The starting design is a 73-residue minibinder that rests two helices and a loop against a DUF3846 domain-containing protein from Clostridia. Every structure and outcome here is computed, and none is measured.

Starting binder: RRPFRGPDADDPAERERWTRNMRKAIAVMEELIAEAGYVSPSILADLEVIRANSGEPTAFVDLLRALQRFGRQ

Target: MIVLKKEPGKDPVLTDIDNTLEAFQKNVGGYIETVTLTEELMIVCNEEGRIQSLPYNCTVMNADFYGTILIAGIDGDEFTDVPTTTAKFFSKLVQVKGNE

The binder's N-terminal loop pairs its backbone with the target strand at Thr34 and Thr36. Helix 1 runs from target Met61 and Asn62 to Lys92, while helix 3 covers a hydrophobic patch around target Leu37, Phe89 and Phe90. Each trial mutates the baseline, the best binder so far.

Do p.Arg1Tyr and p.Arg2Thr weaken or strengthen binding? In the binder's loop, Arg1 touches target Met42, and Arg2 pairs with the strand and forms a salt bridge to target Glu33.

Prediction: Neither; it's steady. Tyr1 finds target Arg50, while Thr2 makes no lasting contact. The arginines seem replaceable, although the new contact may compensate.

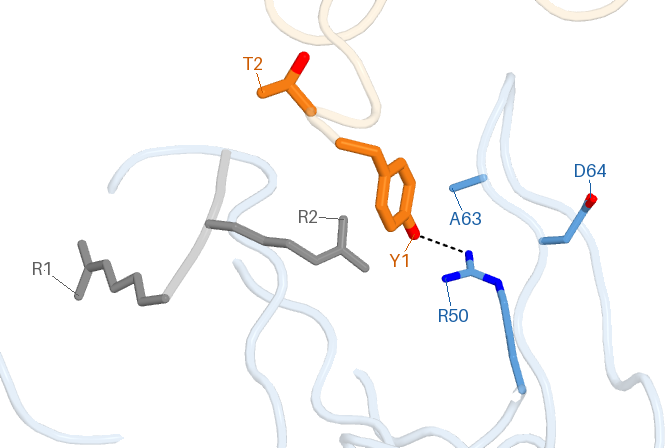
Mutations p.Arg1Tyr and p.Arg2Thr, with the old binder overlaid on the new pose, old side chains gray, new ones orange, and target Arg50, Ala63 and Asp64 blue. Throughout, dashed lines are the polar contacts of just the one model drawn; the description keeps to bonds found in a majority of the models.

Suppose someone swaps in p.Pro7Thr and p.Gln68Tyr. Loop residue Pro7 grazes target Asn62, and Gln68 in helix 3 hydrogen-bonds to target Thr38. Is that an upgrade?

Prediction: No, more of a wash. Thr7 stays peripheral. Tyr68 lies against target Glu40 and Pro83, but binder Arg72 loses its salt bridge, perhaps an even trade.

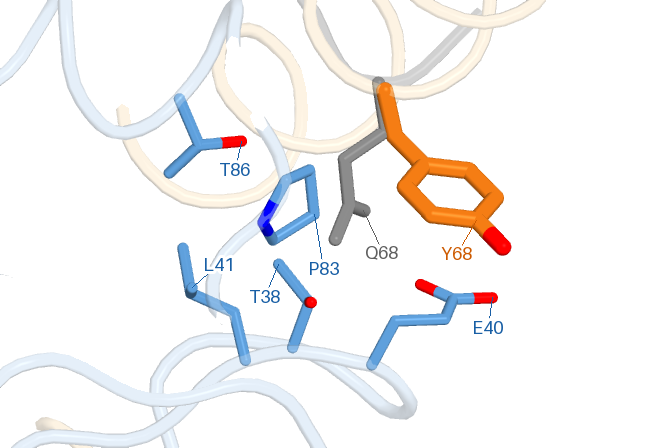
Mutation p.Gln68Tyr with target Thr38, Glu40 and Pro83.

How do p.Leu32Ala and p.Phe70Tyr change affinity? Leu32 in helix 1 meets target Lys88, Phe89 and Lys92, and Phe70 in helix 3 touches target Thr85.

Prediction: They probably lower it. Tyr70 keeps its partner, but Ala32 reaches only target Lys92, so lost hydrophobic coverage is the likelier cause.

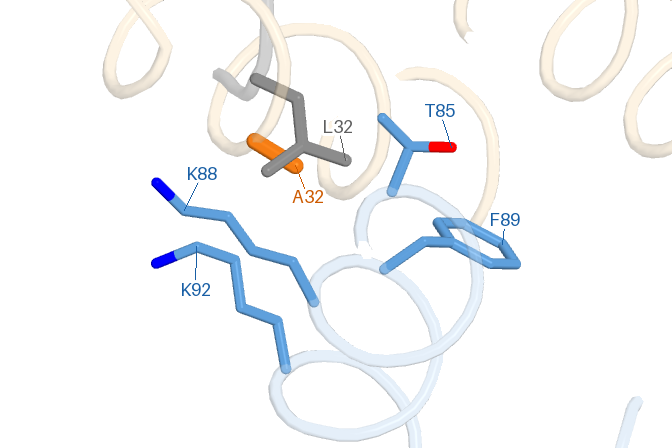
Mutation p.Leu32Ala with target Lys88, Phe89 and Lys92.

Do p.Phe4Leu and p.Val61Arg weaken or strengthen binding? Loop residue Phe4 sits among target Val35, Leu37, Val60, Met61 and Ala63. Val61 in helix 3 skims target Leu37 and Thr38.

Prediction: They strengthen it, and both enter the baseline. Leu4 retains target Val35, Leu37 and Met61, while Arg61 leans on target Thr38. Leucine may fit more easily than a rigid ring, but this trial cannot separate the mutations.

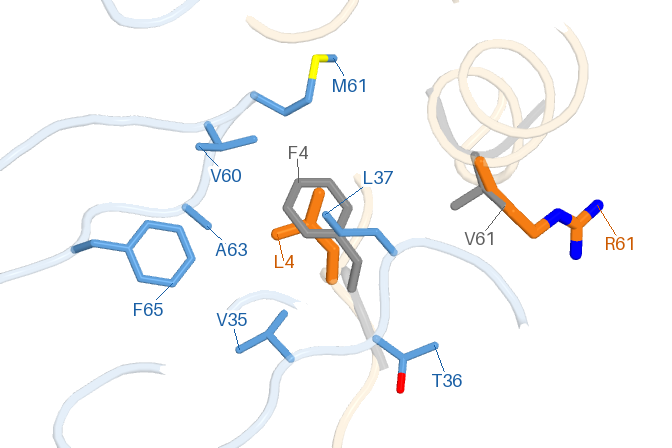
Mutations p.Phe4Leu and p.Val61Arg with target Val35, Leu37 and Met61.

Would p.Pro3Thr and p.Leu64Phe be an upgrade? Loop residue Pro3 brushes the target strand, and Leu64 in helix 3 nestles against target Leu37, Thr38, Phe89 and Phe90.

Prediction: No, a downgrade. Thr3 touches target Thr36. Phe64 exchanges target Leu37 and Phe89 for Leu41 and Thr86, suggesting that the ring cannot settle where leucine does.

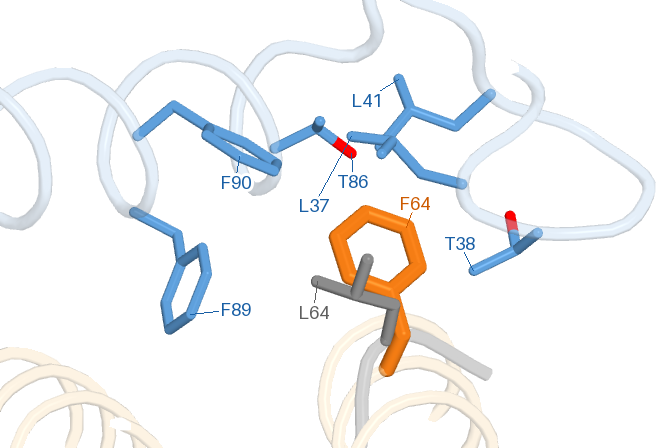
Mutation p.Leu64Phe with target Leu37, Leu41, Thr86 and Phe89.

How do p.Trp18Leu and p.Leu64Gln change affinity? Trp18 in helix 1 covers target Met61 and Asn62, and binder Leu64 occupies the hydrophobic patch.

Prediction: They probably lower it. Leu18 keeps both partners, while Gln64 loses target Leu37 and Thr38. A polar amide likely suits this oily surface poorly, though the smaller residue at binder position 18 may also matter.

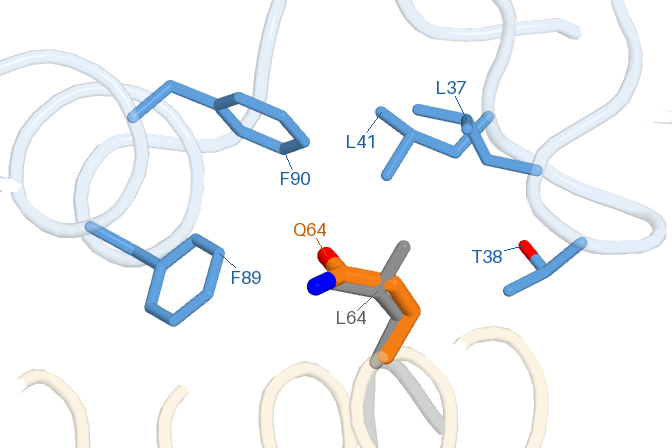
Mutation p.Leu64Gln with target Leu37, Phe89 and Phe90.

Do p.Arg2Glu and p.Phe60Trp weaken or strengthen binding? Binder Arg2 pairs with target Glu33, and Phe60 in helix 3 contacts target Val60, Met61, Phe89, Phe90 and Leu93.

Prediction: They weaken it. Trp60 keeps those partners, but the loop loses its salt bridge to target Glu33 and its strand pairing. Since Thr2 is tolerated despite similar losses, repulsion of Glu2 or the bulk of Trp60 may explain the difference.

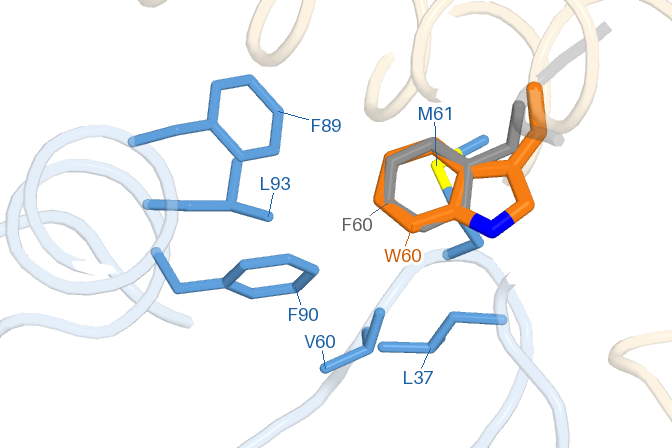
Mutation p.Phe60Trp with target Met61, Phe89 and Phe90.

Suppose p.Arg2Tyr and p.Leu64His go in, replacing the arginine beside target Glu33 and the leucine on the hydrophobic patch. Is that an upgrade?

Prediction: No, a downgrade. Tyr2 preserves strand pairing without the salt bridge. His64 hydrogen-bonds to target Thr38 and Thr86 but leaves Leu37, Phe89 and Phe90. The polar bonds apparently fail to repay the losses.

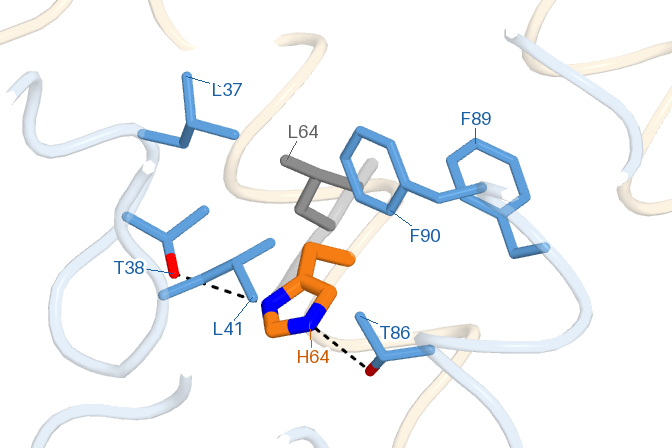
Mutation p.Leu64His with target Thr38, Thr86 and Phe89.

How do p.Glu14Ser and p.Gln68Leu change affinity? Glu14 in helix 1 hydrogen-bonds through its backbone to target Asn62, and binder Gln68 bonds to target Thr38.

Prediction: They probably raise it, and both join the baseline. Ser14 adds a side-chain hydrogen bond to target Asn62, and Leu68 settles against target Glu40, Leu41 and Pro83. Either the hydroxyl or the extended nonpolar contact could help.

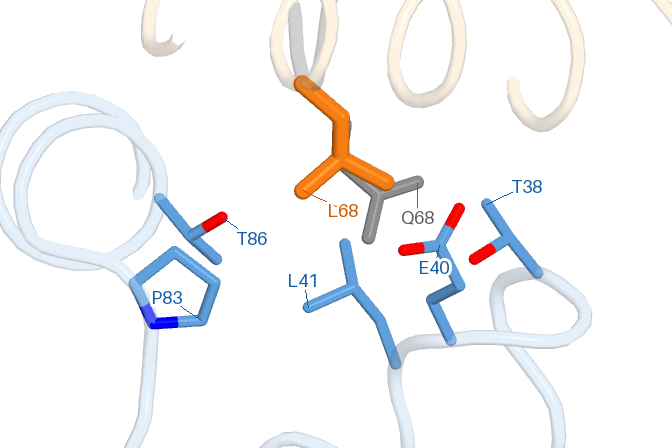
Mutation p.Gln68Leu with target Glu40, Leu41 and Pro83.

Do p.Phe60Asp and p.Leu63Ile weaken or strengthen binding? In helix 3, Phe60 spans the hydrophobic patch and Leu63 touches target Phe89.

Prediction: They weaken it. Both new residues contact only target Met61. Replacing an aromatic ring with a charge is the likely problem, because carboxylates are costly to withdraw from water.

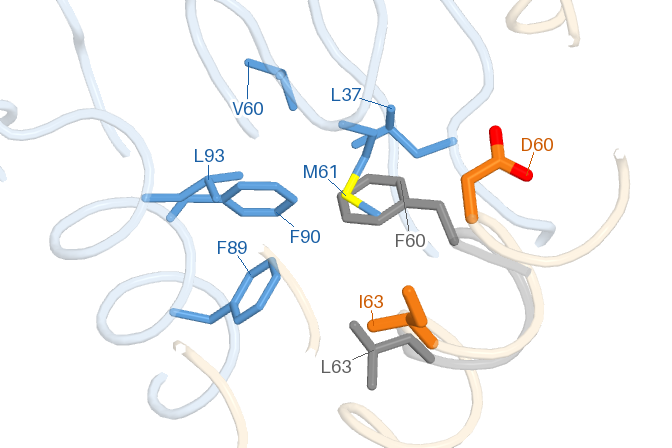
Mutations p.Phe60Asp and p.Leu63Ile with target Met61, Phe89 and Phe90.

Would p.Arg1Asn and p.Arg17Leu be an upgrade? In this baseline, Arg1 meets target Met42 and Asp77, while Arg17 in helix 1 meets target Asn62 and Asp64.

Prediction: No, more of a wash. Asn1 hydrogen-bonds to target Thr36, and Leu17 stays on target Asn62. The salt bridges to both aspartates disappear, so they seem to contribute little.

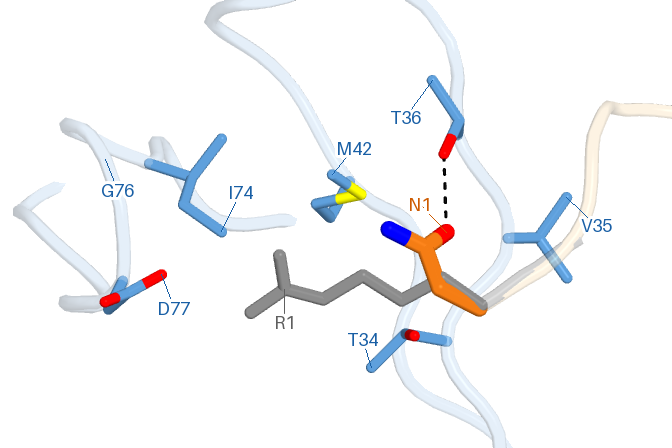
Mutation p.Arg1Asn with target Thr36, Met42 and Asp77.

How do p.Pro3Arg and p.Phe70Leu change affinity? Binder Pro3 skims target Val35 and Thr36, and binder Phe70 now only grazes target Thr85.

Prediction: They probably leave it unchanged. Arg3 remains marginal and Leu70 has no consistent partner, as might be expected at the rim of an interface.

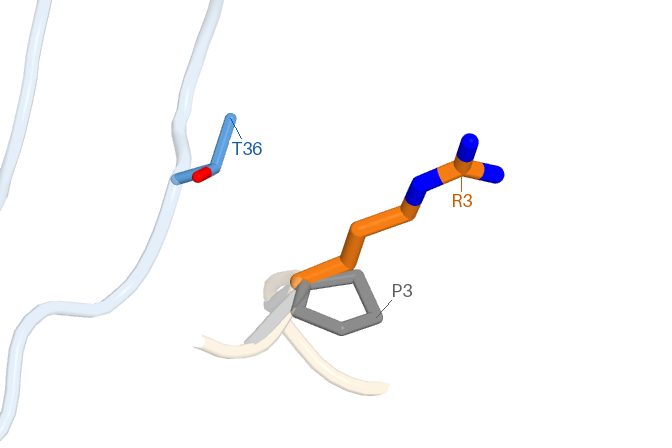
Mutation p.Pro3Arg with target Thr36.

Do p.Ala25Leu and p.Leu63Asn weaken or strengthen binding? Ala25 in helix 1 just reaches target Phe89 and Leu93, and binder Leu63 rests on that same phenylalanine.

Prediction: They weaken it. Leu25 engages target Met61, Phe89 and Leu93, but Asn63 makes little contact and binder Phe60 loses target Phe89, Phe90 and Leu93. Leu25 may crowd it out, or polar Asn63 may fail to support it.

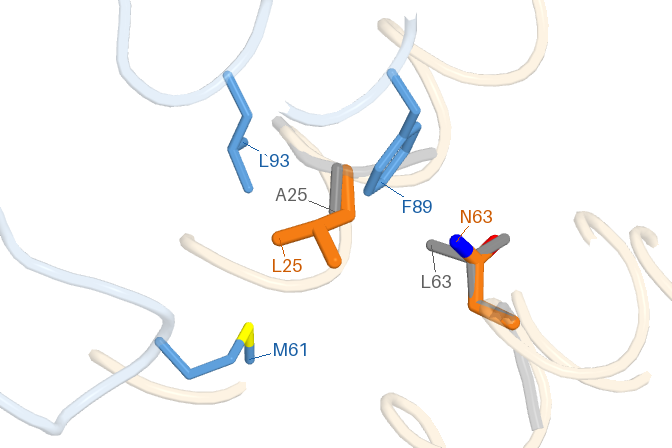
Mutations p.Ala25Leu and p.Leu63Asn with target Met61, Phe89 and Leu93.

Suppose someone swaps in p.Ala25Thr and p.Phe70Leu, where the alanine brushes target Phe89 and Leu93 and the phenylalanine brushes target Thr85. Is that an upgrade?

Prediction: No, about even. Leu70 stays marginal. Thr25 closes on both neighbours while binder Phe60 loses target Leu93, so contact seems to be merely redistributed.

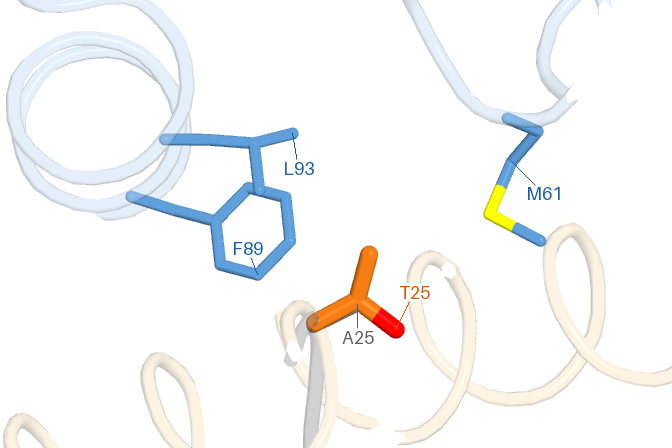
Mutation p.Ala25Thr with target Met61, Phe89 and Leu93.

How do p.Gly6Ser and p.Glu35Lys change affinity? Loop residue Gly6 lies near target Asn62, and Glu35 in helix 1 forms a salt bridge to target Lys92.

Prediction: They probably leave it unchanged. Ser6 finds no stable partner, and Lys35 puts a like charge near target Lys92. Water and the nearby binder Glu31 may soften the repulsion.

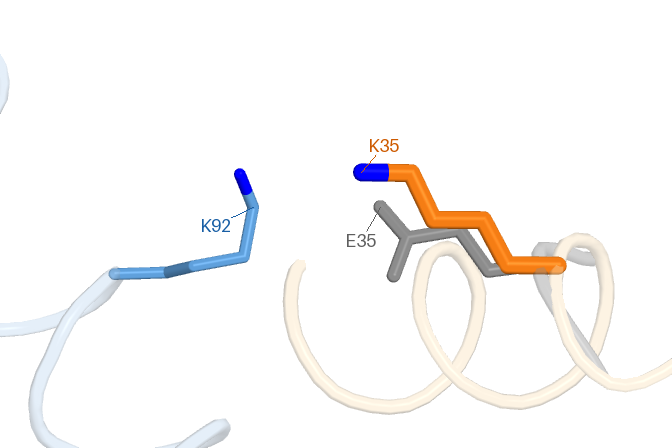
Mutation p.Glu35Lys with target Lys92.

Do p.Arg5Phe and p.Leu32Tyr weaken or strengthen binding? Loop residue Arg5 touches target Ala63, and binder Leu32 meets target Lys88, Phe89 and Lys92.

Prediction: They weaken it greatly. Phe5 moves onto target Val35, Leu37, Val60 and Met61, largely the site of binder Leu4, and binder Arg2 loses its strand pairing. Tyr32 hydrogen-bonds to target Lys88 but leaves Phe89 and Lys92. A displaced loop and poorer helix packing may add up.

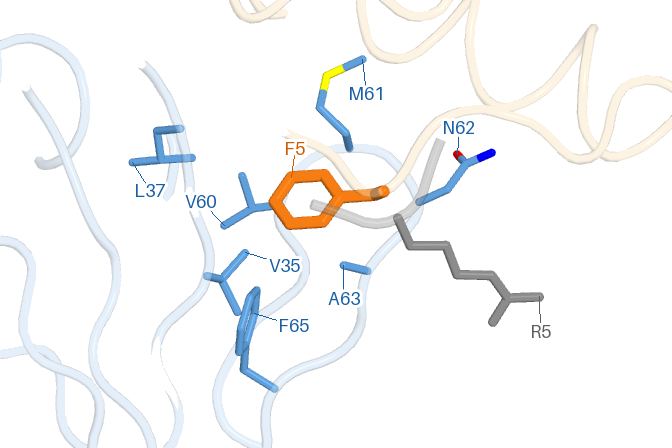
Mutation p.Arg5Phe with target Val35, Leu37, Val60 and Met61.

Would p.Gly6Ala and p.Val28Ile be an upgrade? Binder Gly6 grazes target Asn62, and Val28 in helix 1 contacts target Phe89 and Lys92.

Prediction: No, more of a wash. Ala6 makes no lasting contact. Ile28 gains target Leu93 as binder Phe60 loses it, which may cancel any benefit.

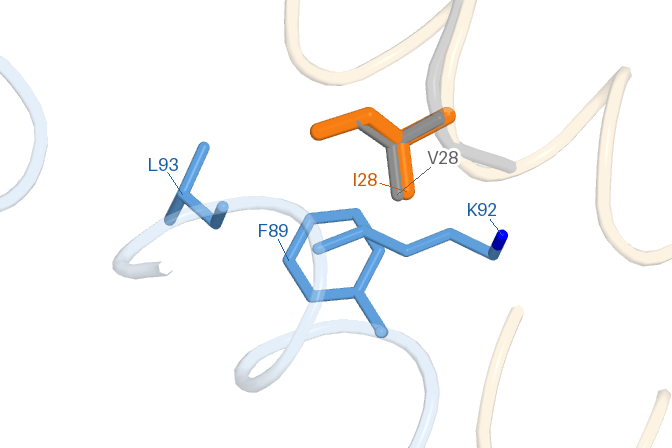
Mutation p.Val28Ile with target Phe89, Lys92 and Leu93.

How do p.Arg1Lys and p.Leu32Met change affinity? Binder Arg1 meets target Met42 and Asp77, and binder Leu32 lies across target Lys88, Phe89 and Lys92.

Prediction: They probably leave it unchanged. Lys1 keeps only target Met42. Met32 retains all of leucine's partners and adds target Thr85. Unlike alanine or tyrosine, this flexible chain stays on target Phe89, which may be why it is tolerated.

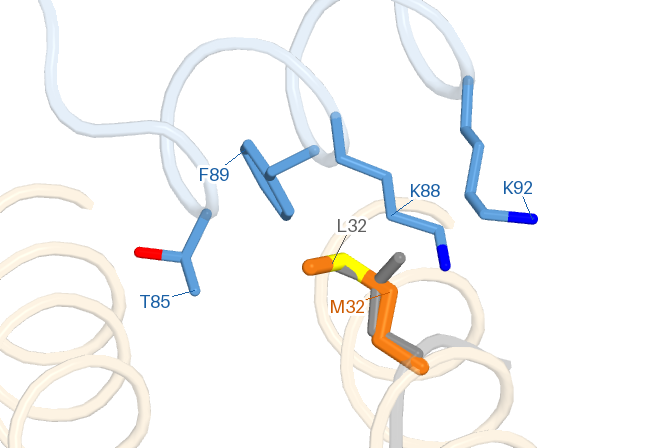
Mutation p.Leu32Met with target Thr85, Lys88, Phe89 and Lys92.

Do the reversions p.Arg61Val and p.Leu68Gln weaken or strengthen binding? Binder Arg61 touches target Thr38, and binder Leu68 covers target Glu40, Leu41 and Pro83.

Prediction: Neither; it's steady, and the baseline stands. Val61 makes only faint contact, and Gln68 regains its hydrogen bond to target Thr38. This variant differs from the start only by Leu4 and Ser14, suggesting that those two carry most of the gain.

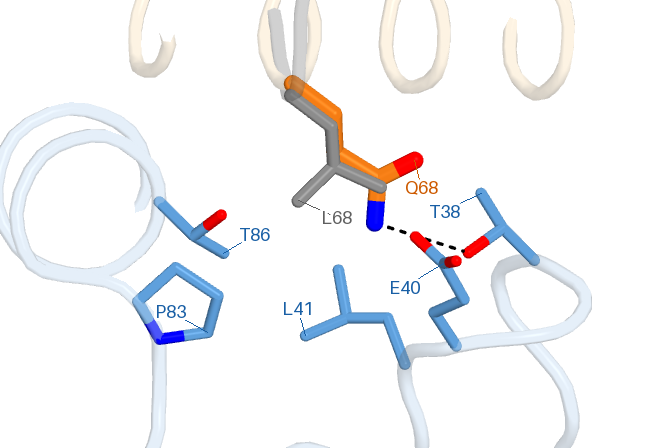
Mutation p.Leu68Gln with target Thr38, Glu40, Leu41 and Pro83.

The best design carries p.Phe4Leu, p.Glu14Ser, p.Val61Arg and p.Gln68Leu. It is predicted to bind far better than the start, with a confidently modelled interface.

Final binder: RRPLRGPDADDPASRERWTRNMRKAIAVMEELIAEAGYVSPSILADLEVIRANSGEPTAFRDLLRALLRFGRQ

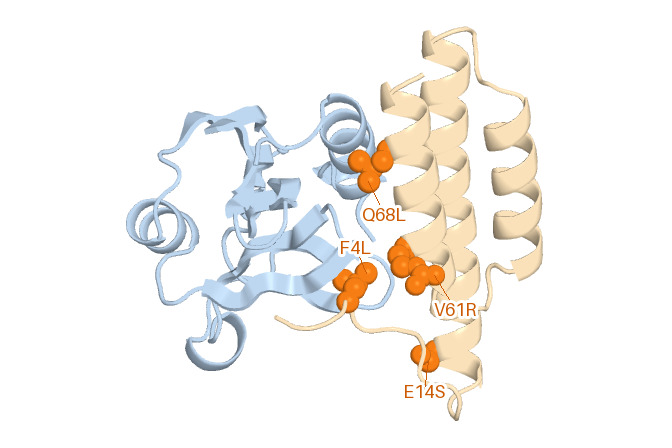
The final complex, with the target pale blue, the binder pale orange and side chains that differ from the start as orange spheres.

What does this target want from a binder? The predictions favor a closely fitted hydrophobic core, with binder Phe60 and Leu64 on target Phe89 and Phe90, supported by Leu63 and by leucine or methionine at binder position 32. They also favor binder Leu4 against target Val35, Leu37 and Met61, and a small hydrogen-bonding side chain, binder Ser14, beside target Asn62. Binder positions 1, 6, 17, 35, 61 and 68 are more forgiving, and the salt bridges tested seem to matter little.

Because the mutations come in pairs, what to avoid is an inference. The predictions disfavor polar or charged residues at binder positions 60, 63 and 64, rings at 32 and 64, and alanine at 32. They also argue against added bulk at binder positions 5 and 25, where new contacts can come at the expense of neighbours that are already well placed.